Q: The target is a bacterial DUF4926 domain-containing protein, with the sequence: MSYPKVYADFHNADLKGRLRLNCVGTMEDLSRLHIKLSDGQPLTLYSEELEVDGVVQYSDEESLWVALIDWDAIREVEEAVTYLHA

The starting nanobody, numbered sequentially along its chain, is: QVQLVESGGGLVQAGGSLRLSCAASGSISSFKVLGWYRQAPGKERELVAAIIYRDIKIYADSVKGRFTISRDNAKNTVYLQMNSLKPEDTAVYYCNFNKNYILPLTDDEDNYWGKGTPVTVSS

The predicted pose of the binder on its target:
Amino acid sequence: MSYPKVYADFHNADLKGRLRLNCVGTMEDLSRLHIKLSDGQPLTLYSEELEVDGVVQYSDEESLWVALIDWDAIREVEEAVTYLHA
Amino acid sequence: QVQLVESGGGLVQAGGSLRLSCAASGSISSFKVLGWYRQAPGKERELVAAIIYRDIKIYADSVKGRFTISRDNAKNTVYLQMNSLKPEDTAVYYCNFNKNYILPLTDDEDNYWGKGTPVTVSS
């Protein structure tokens, strides 16, 4: 079993390398999956051909939710475009 | 040991552009983070832009949309194109390369810093 898959723009990272969970596609996936973000919550983050597991944190600096990821653990998947939304 | 030399700084009017270069004495393809930092007088050094994981680019909010980081692996050089410059961009700019995915600045282990290039933006 895998974690819920939620879109995140990997170019939308903060200065600590955490993915901001504030994109339209992210909000659409959270709504569709009925997910309310909370500290420590695991998610799988995806964008186009990239996928990585992450842990939700609240960023006090920017007053928004982010996902802490391991950049060394990013997986590349072929033709994973069916869930891509801007 | 890799040495980094920044160039392209100087004095420019607000609204102007500068292109900074960071030339490395060796291959940059082995680094996981290629970054530009800046330090204004009386402020802490801050991350401005970075290239991580192949070609993913991260920018400080204050420069997003105005600055562009890029690299040329054949020339072992990283660039920072700075457009629409503001007086608050005045700082000494440093390039920093890291062999690990660590953001922001960490200890100097596996970190390589340039000597810095001053940029002054006049109002």
């Amino acid at each position: 079993m895998s974690y819920p898959k939620v879109y995140a723009d990997f170019h939308n990272a903060d200065l600590k390398g955490r993915l901001r969970l504030n994109c339209v596609g992210t909000m659409e996936d959270l709504s569709r999956l009925h997910i309310k973000l909370s500290d420590g919550q695991p998610l799988t983050l995806y964008s186009e051909e990239l996928e990585v597991d992450g842990v939700v944190q609240y960023s006090d600096e920017e007053s928004l939710w982010v996902a802490l990821i391991d950049w060394d653990a990013i997986r590349e998947v072929e033709e994973a475009v069916t869930y891509l939304h801007a | 040991q890799v040495q980094l030399v920044e160039s392209g700084g100087g004095l420019v009017q607000a609204g102007g552009s500068l292109r900074l270069s960071c030339a490395a004495s060796g291959s940059i393809s082995s680094f996981k983070v290629l970054g530009w930092y800046r330090q204004a007088p009386g402020k802490e050094r801050e991350l401005v832009a970075a290239i991580i994981y192949r070609d993913i680019k991260i920018y400080a909010d204050s420069v997003k949309g105005r600055f562009t980081i890029s690299r040329d692996n054949a020339k072992n050089t990283v660039y920072l194109q700075m457009n629409s410059l503001k007086p608050e961009d005045t700082a000494v700019y440093y390039c920093n390369f890291n062999k690990n995915y660590i953001l922001p600045l960490t200890d100097d282990e596996d970190n390589y810093w340039g000597k810095g290039t001053p940029v002054t933006v006049s109002s």

A: All the structures and outcomes discussed here are a structural model's predictions, plausible but not verified by measurement.

Q: What happens when the nanobody takes p.Tyr53Trp in CDR2 and p.Ile102Asn in CDR3?

A: The candidate ranks better and becomes the running best. Binder Trp53 rests against target Leu50, Trp71 and Ile74, as the tyrosine did, and its larger ring may cover this hydrophobic patch more fully. Position 102 has no persistent contact before or after. Neither mutation can be credited alone.

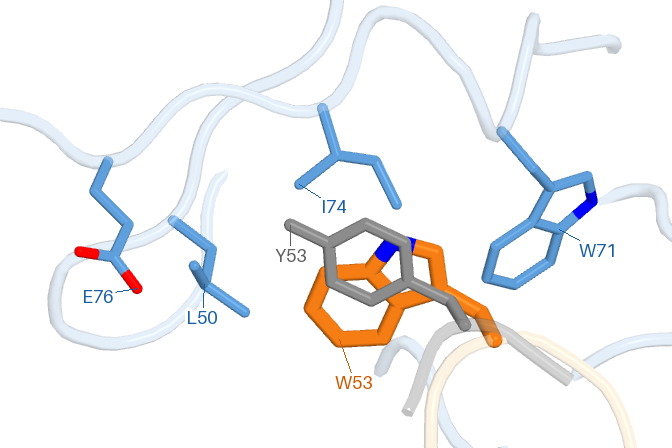
The p.Tyr53Trp site, with the old side chain in gray, the new one in orange, and target Leu50, Trp71, Ile74 and Glu76 in blue. Here and below, any dashes link polar atoms that lie close in one sampled model; some don't hold up in repeat predictions, and the text doesn't count them.

Q: How do p.Lys32Tyr in CDR1, p.Ile56Asn in CDR2 and p.Leu103Tyr in CDR3 fare together?

A: Predicted binding is far weaker, and the model finds no reliable placement. In the running best, binder Lys32 forms a salt bridge with target Asp72, Ile56 lies against target Phe10, His11 and Trp71, and Leu103 meets target Lys16. Losing the charge or putting a polar amide among aromatic rings could each be costly.

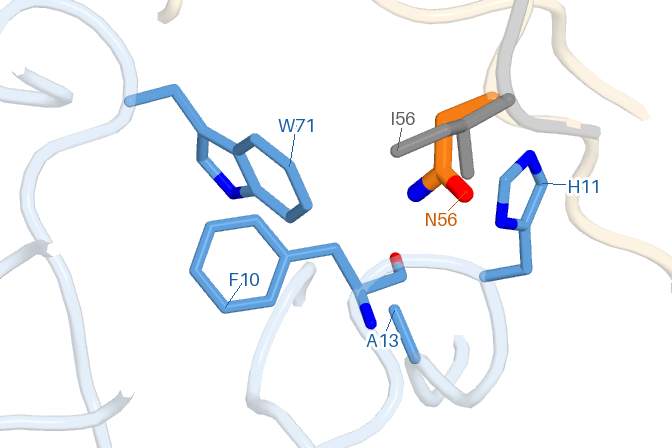
The p.Ile56Asn variant laid onto the earlier pose, near target Phe10, His11, Ala13 and Trp71.

Q: What about p.Trp53Arg alone?

A: It is inferior by the score. Binder Arg53 keeps contact with target Ile74 but gives up Leu50 and Trp71, suggesting that a flexible, charged chain is a poor substitute for a broad ring here. Elsewhere, binder Asp61 gains a salt bridge with target Arg20, while binder Ile58 leaves target Leu15.

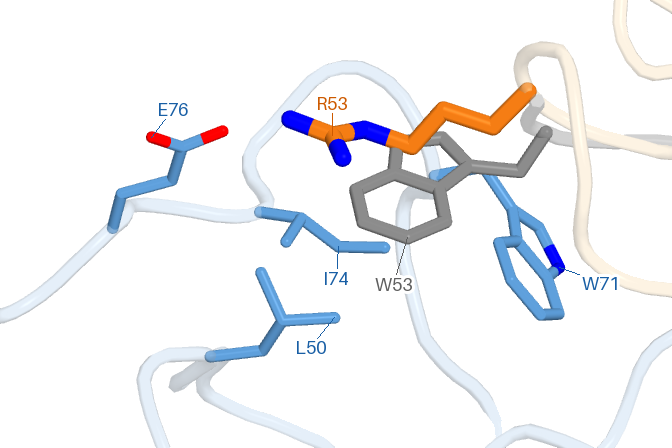
A close-up of p.Trp53Arg with target Leu50, Trp71, Ile74 and Glu76.

Q: What comes of p.Pro104Glu, p.Asp107Val and p.Asn111Thr, all in CDR3?

A: The combination is computed to be favorable and becomes the running best. Binder Pro104 simply rested on target Lys16. Glu104 forms a salt bridge with it, and meets target Leu15 through both packing and a backbone-to-backbone hydrogen bond. Unlike proline, glutamate has a backbone NH to donate, which may help the loop settle.

Binder Leu103 also gains packing and a backbone hydrogen bond with target Leu15, and binder Tyr101 now hydrogen-bonds to target Asp72. Binder Ile58 loosens from target Ala13 and Leu15, and binder Asp61 moves away from the like-charged target Glu62. Positions 107 and 111 make no lasting contact, so Glu104 is the likeliest contributor, though it is not isolated.

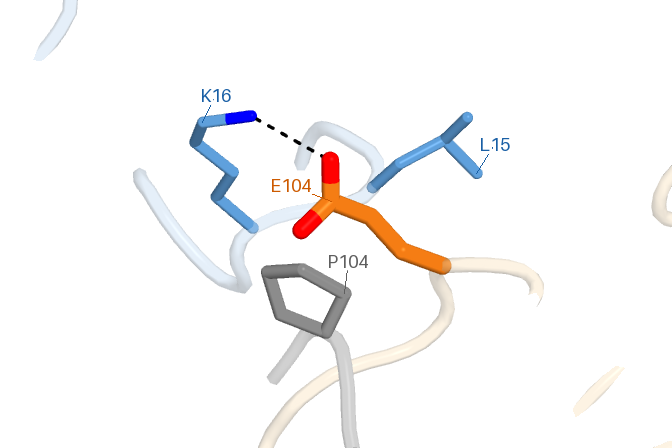
The p.Pro104Glu mutation beside target Leu15 and Lys16.

Q: Suppose p.Ile52Glu in CDR2 is paired with p.Glu104Val.

A: That candidate ranks far worse, with no dependable binding arrangement. Binder Ile52 normally sits against target Trp71, where a carboxylate is probably unwelcome, and Val104 cannot reproduce the salt bridge to target Lys16. Either could account for the drop.

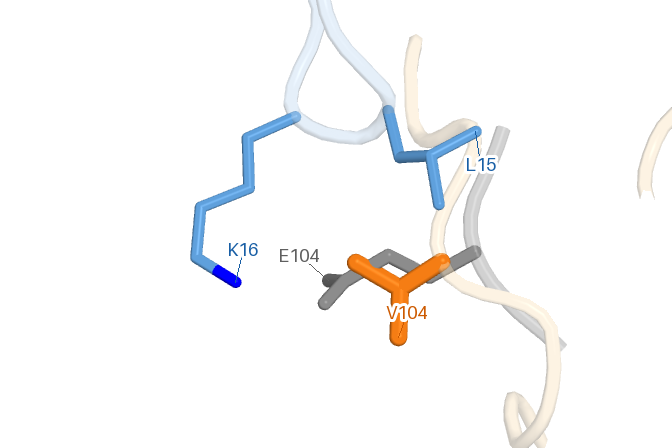
The p.Glu104Val variant superimposed on the earlier pose, with target Leu15 and Lys16.

Q: And p.Trp53Phe, p.Arg54Ala and p.Lys57Arg, all in CDR2?

A: Together they are computed to be strongly unfavorable, and the nanobody's position becomes uncertain. In the running best, binder Trp53 both covers its hydrophobic patch and hydrogen-bonds to the backbone of target Trp71. Phenylalanine has no side-chain donor, and alanine cannot keep binder Arg54's salt bridge with target Glu76. Binder Lys57 only grazes target His11, making its replacement a less obvious cause.

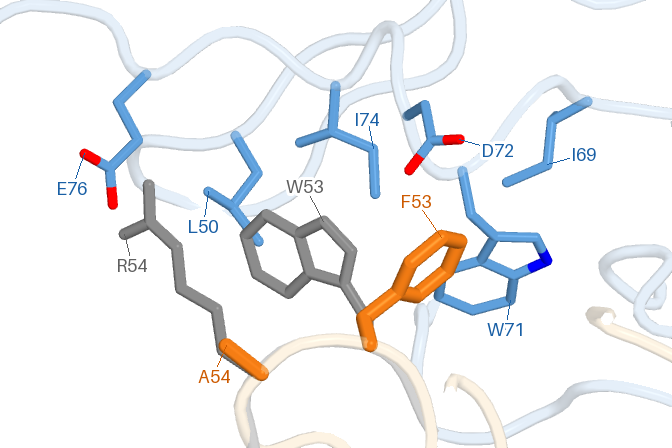
The p.Trp53Phe and p.Arg54Ala mutations laid onto the earlier pose, near target Leu50, Trp71, Ile74 and Glu76.

Q: What does p.Tyr101Leu in CDR3 do by itself?

A: It makes predicted binding much weaker. Binder Tyr101 lies against target Trp71 and Asp72 and hydrogen-bonds to the latter, whereas leucine retains only Trp71. Binder residues 103 and 104 also lose their backbone bonds to target Leu15, so the tyrosine seems to help position the loop. Binder Ile56 picks up target Trp71, but binder Asp61 and Lys64 approach like charges on target Glu62 and Arg20, respectively.

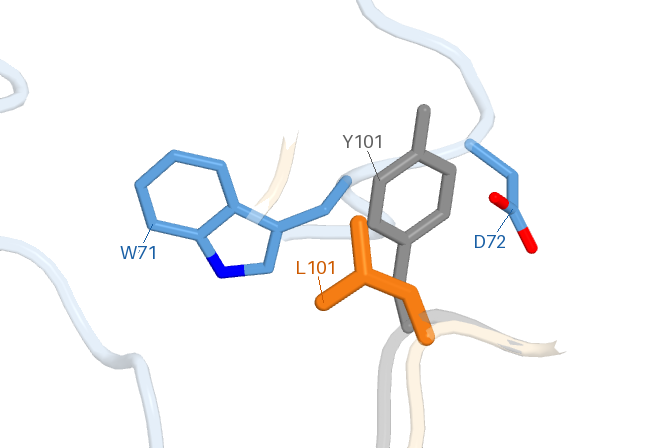
A view of p.Tyr101Leu with target Trp71 and Asp72, the old binder laid onto the new pose.

Q: What if p.Arg54Asp accompanies p.Tyr101Leu?

A: The pair is far inferior by the score, and no trustworthy complex emerges. Aspartate puts a negative charge where binder Arg54 paired with target Glu76, which may add repulsion. Since p.Tyr101Leu is already costly alone, the aspartate's share is unclear.

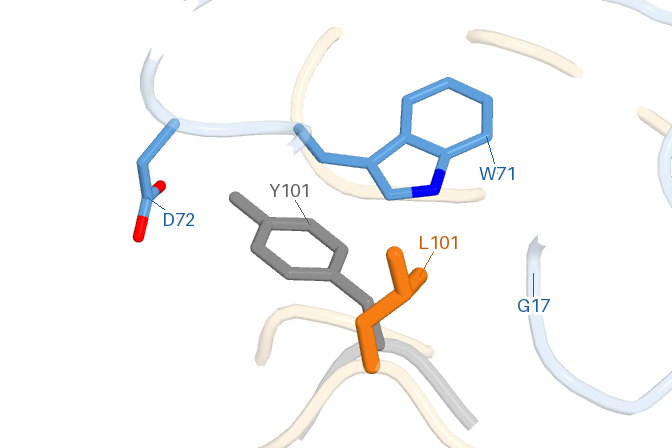
The p.Tyr101Leu site with the variant placed on the earlier pose, near target Gly17, Trp71 and Asp72.

Q: How does p.Leu105Val in CDR3 compare?

A: It is superior by the score and is carried forward in the running best. Neither leucine nor valine maintains contact with the target, so the contacts do not explain the gain. A shorter, beta-branched side chain might favor a useful loop shape, but that is conjecture.

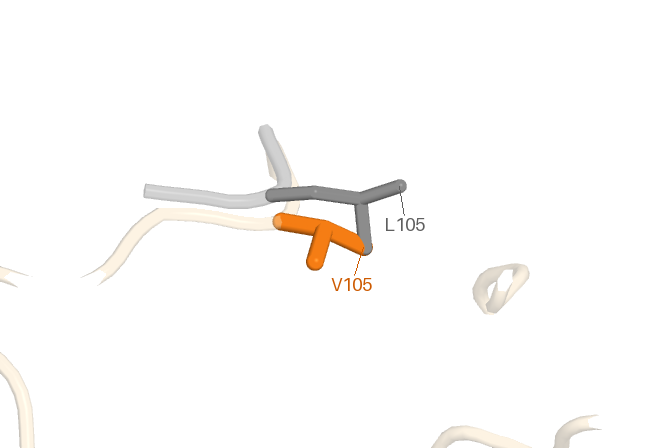
A close-up of p.Leu105Val, with no target residue near enough to be drawn.

Q: What is the result of p.Lys32Arg, p.Trp53Tyr and p.Ile58Val?

A: This candidate ranks worse. Binder Arg32 preserves the salt bridge with target Asp72, and Val58 brushes target His11 and Ala13 as isoleucine did. Binder Tyr53 keeps target Trp71 and Ile74, but loses Leu50 and the hydrogen bond to the Trp71 backbone. That points toward tryptophan as the better fit, without excluding effects from the other mutations.

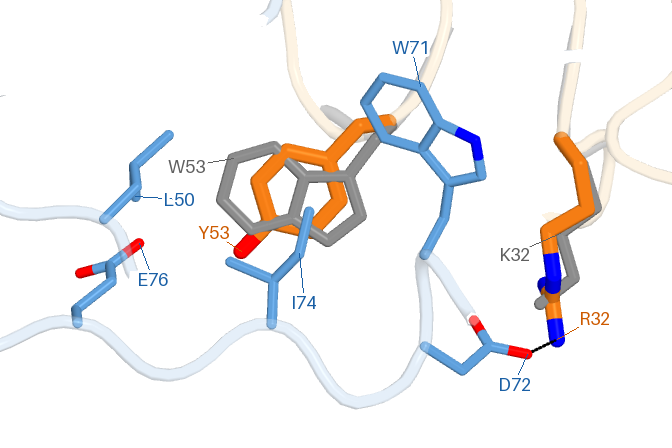
The p.Trp53Tyr and p.Lys32Arg mutations with target Leu50, Trp71, Asp72 and Ile74.

Q: And p.Ile58Val with p.Tyr101Trp?

A: Predicted binding is far weaker. The contacts offer no explanation: binder Val58 still skims target His11 and Ala13, while Trp101 keeps the packing with target Trp71 and Asp72 and a hydrogen bond to Asp72. The bulkier ring may fit less comfortably, but its effect is not isolated.

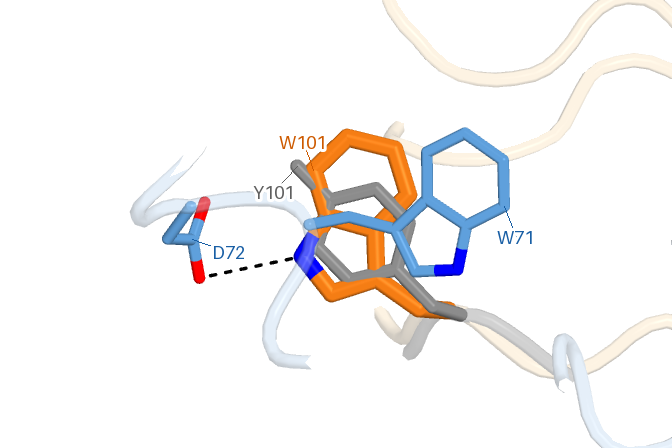
The p.Tyr101Trp mutation next to target Trp71 and Asp72.

Q: Where do p.Ile52Val, p.Arg54Tyr and p.Tyr101Trp leave the design?

A: It ranks far worse than the running best. Binder Val52 still meets target Trp71, and Trp101 again preserves the tyrosine's contacts. Binder Tyr54, however, has no stable partner, so the salt bridge with target Glu76 is gone. That loss plausibly contributes, although the preceding candidate also casts suspicion on Trp101.

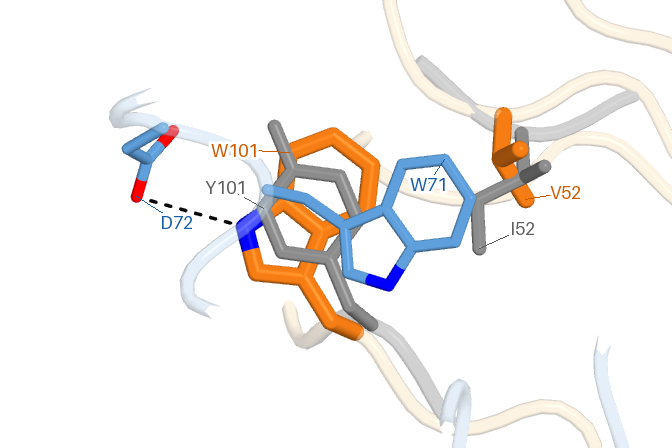
A close-up of p.Tyr101Trp and p.Ile52Val with target Trp71 and Asp72.

Q: How about p.Ile56Arg with p.Leu103Glu?

A: They are computed to be very unfavorable, leaving no convincing placement. Binder Ile56 normally nestles against target Phe10 and His11, and binder Leu103 against target Leu15, with which it shares a backbone hydrogen bond. Both mutations put charges at sites of nonpolar packing, probably at a cost in shedding water.

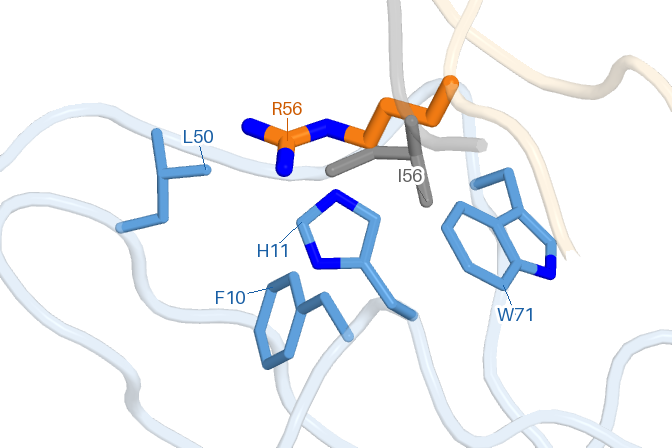
The p.Ile56Arg mutation near target Phe10, His11, Leu50 and Trp71.

Q: What follows from p.Tyr101Lys alone?

A: The candidate is markedly inferior by the score. Lysine could in principle pair with target Asp72, but it only grazes that residue and loses target Trp71. The nanobody shifts, binder Leu103 leaves target Leu15, and binder Glu104 loses its backbone bond there. Binder Ile56 gains target Trp71, while binder Lys64 nears the like-charged target Arg20. Opposite charge apparently cannot replace the tyrosine's fit.

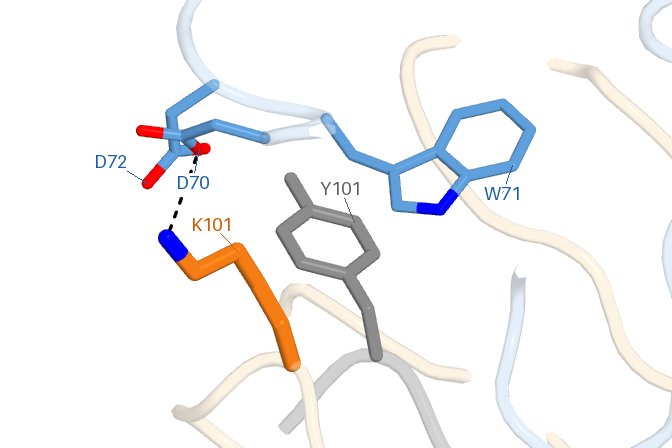
A view of p.Tyr101Lys with target Asp70, Trp71 and Asp72.

Q: What do p.Ile56Met, p.Tyr101Gly and p.Asn102Tyr produce?

A: Much weaker predicted binding, with the docking unresolved. Glycine removes the binder side chain that engages target Trp71 and Asp72, a likely cause given the single mutations at 101. Methionine also reshapes the residue facing target Phe10 and His11, and tyrosine adds bulk where binder Asn102 lightly touches target Leu15 and Lys16.

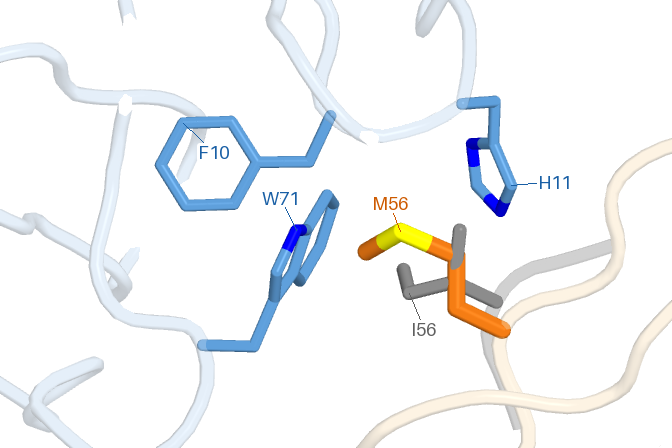
The p.Ile56Met mutation beside target Phe10, His11 and Trp71.

Q: How do p.Ile52Leu, p.Arg54Gln and p.Tyr101Phe turn out?

A: They rank far worse. Binder Leu52 stays against target Trp71, which binder Ile56 now also reaches. Binder Phe101 keeps the ring contacts but lacks the hydroxyl to bond with target Asp72, and neutral Gln54 has only a glancing contact with target Glu76. These polar losses probably matter, though their shares cannot be separated.

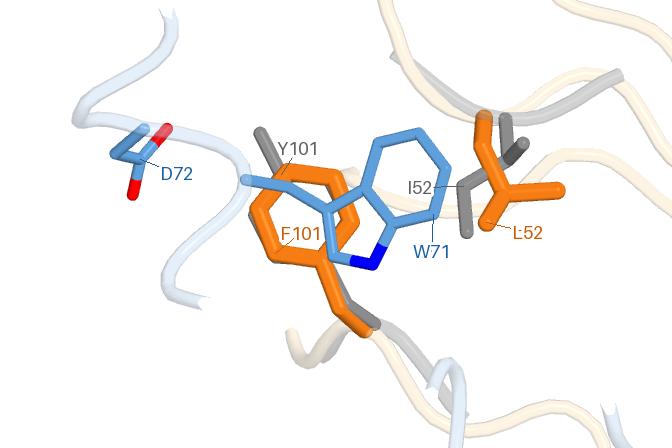
The p.Tyr101Phe and p.Ile52Leu mutations with target Trp71 and Asp72.

Q: Which design is best overall?

A: The one carrying p.Tyr53Trp, p.Ile102Asn, p.Pro104Glu, p.Leu105Val, p.Asp107Val and p.Asn111Thr. It ranks far better than the start, and its interface is predicted with confidence.

Its sequence is: QVQLVESGGGLVQAGGSLRLSCAASGSISSFKVLGWYRQAPGKERELVAAIIWRDIKIYADSVKGRFTISRDNAKNTVYLQMNSLKPEDTAVYYCNFNKNYNLEVTVDEDTYWGKGTPVTVSS

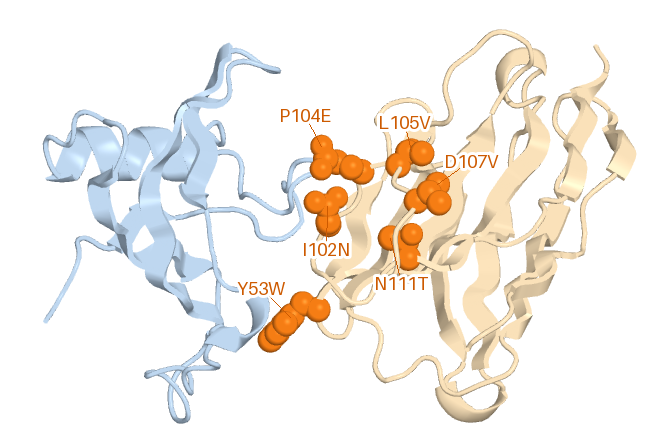
The whole final complex, with the target pale blue, the binder pale orange and the side chains that differ from the start as orange spheres.

Q: What does this target want from a binder?

A: The predictions favor close packing around target Trp71, supplied by binder Ile52, Trp53 and Tyr101. Tryptophan at 53 also covers target Leu50 and Ile74 and bonds to the Trp71 backbone. Tyrosine at 101 combines a ring with a hydrogen bond to target Asp72, and every candidate replacing it ranks far worse.

Nearby, they favor nonpolar side chains at binder 56, facing target Phe10 and His11, and at 103, facing target Leu15. Binder Leu47 in the framework also meets that leucine, and the backbone at 103 and 104 hydrogen-bonds to it. Complementary charges complete the interface: positive at binder 32 and 54 for target Asp72 and Glu76, and negative at 104 for target Lys16. Valine is preferred to leucine at 105, for reasons the contacts leave open.

The predictions argue against replacing Tyr101 or putting arginine at 53. They also discourage removing the salt bridges or placing charges at 52, 56 or 103, though that evidence comes only from combined mutations.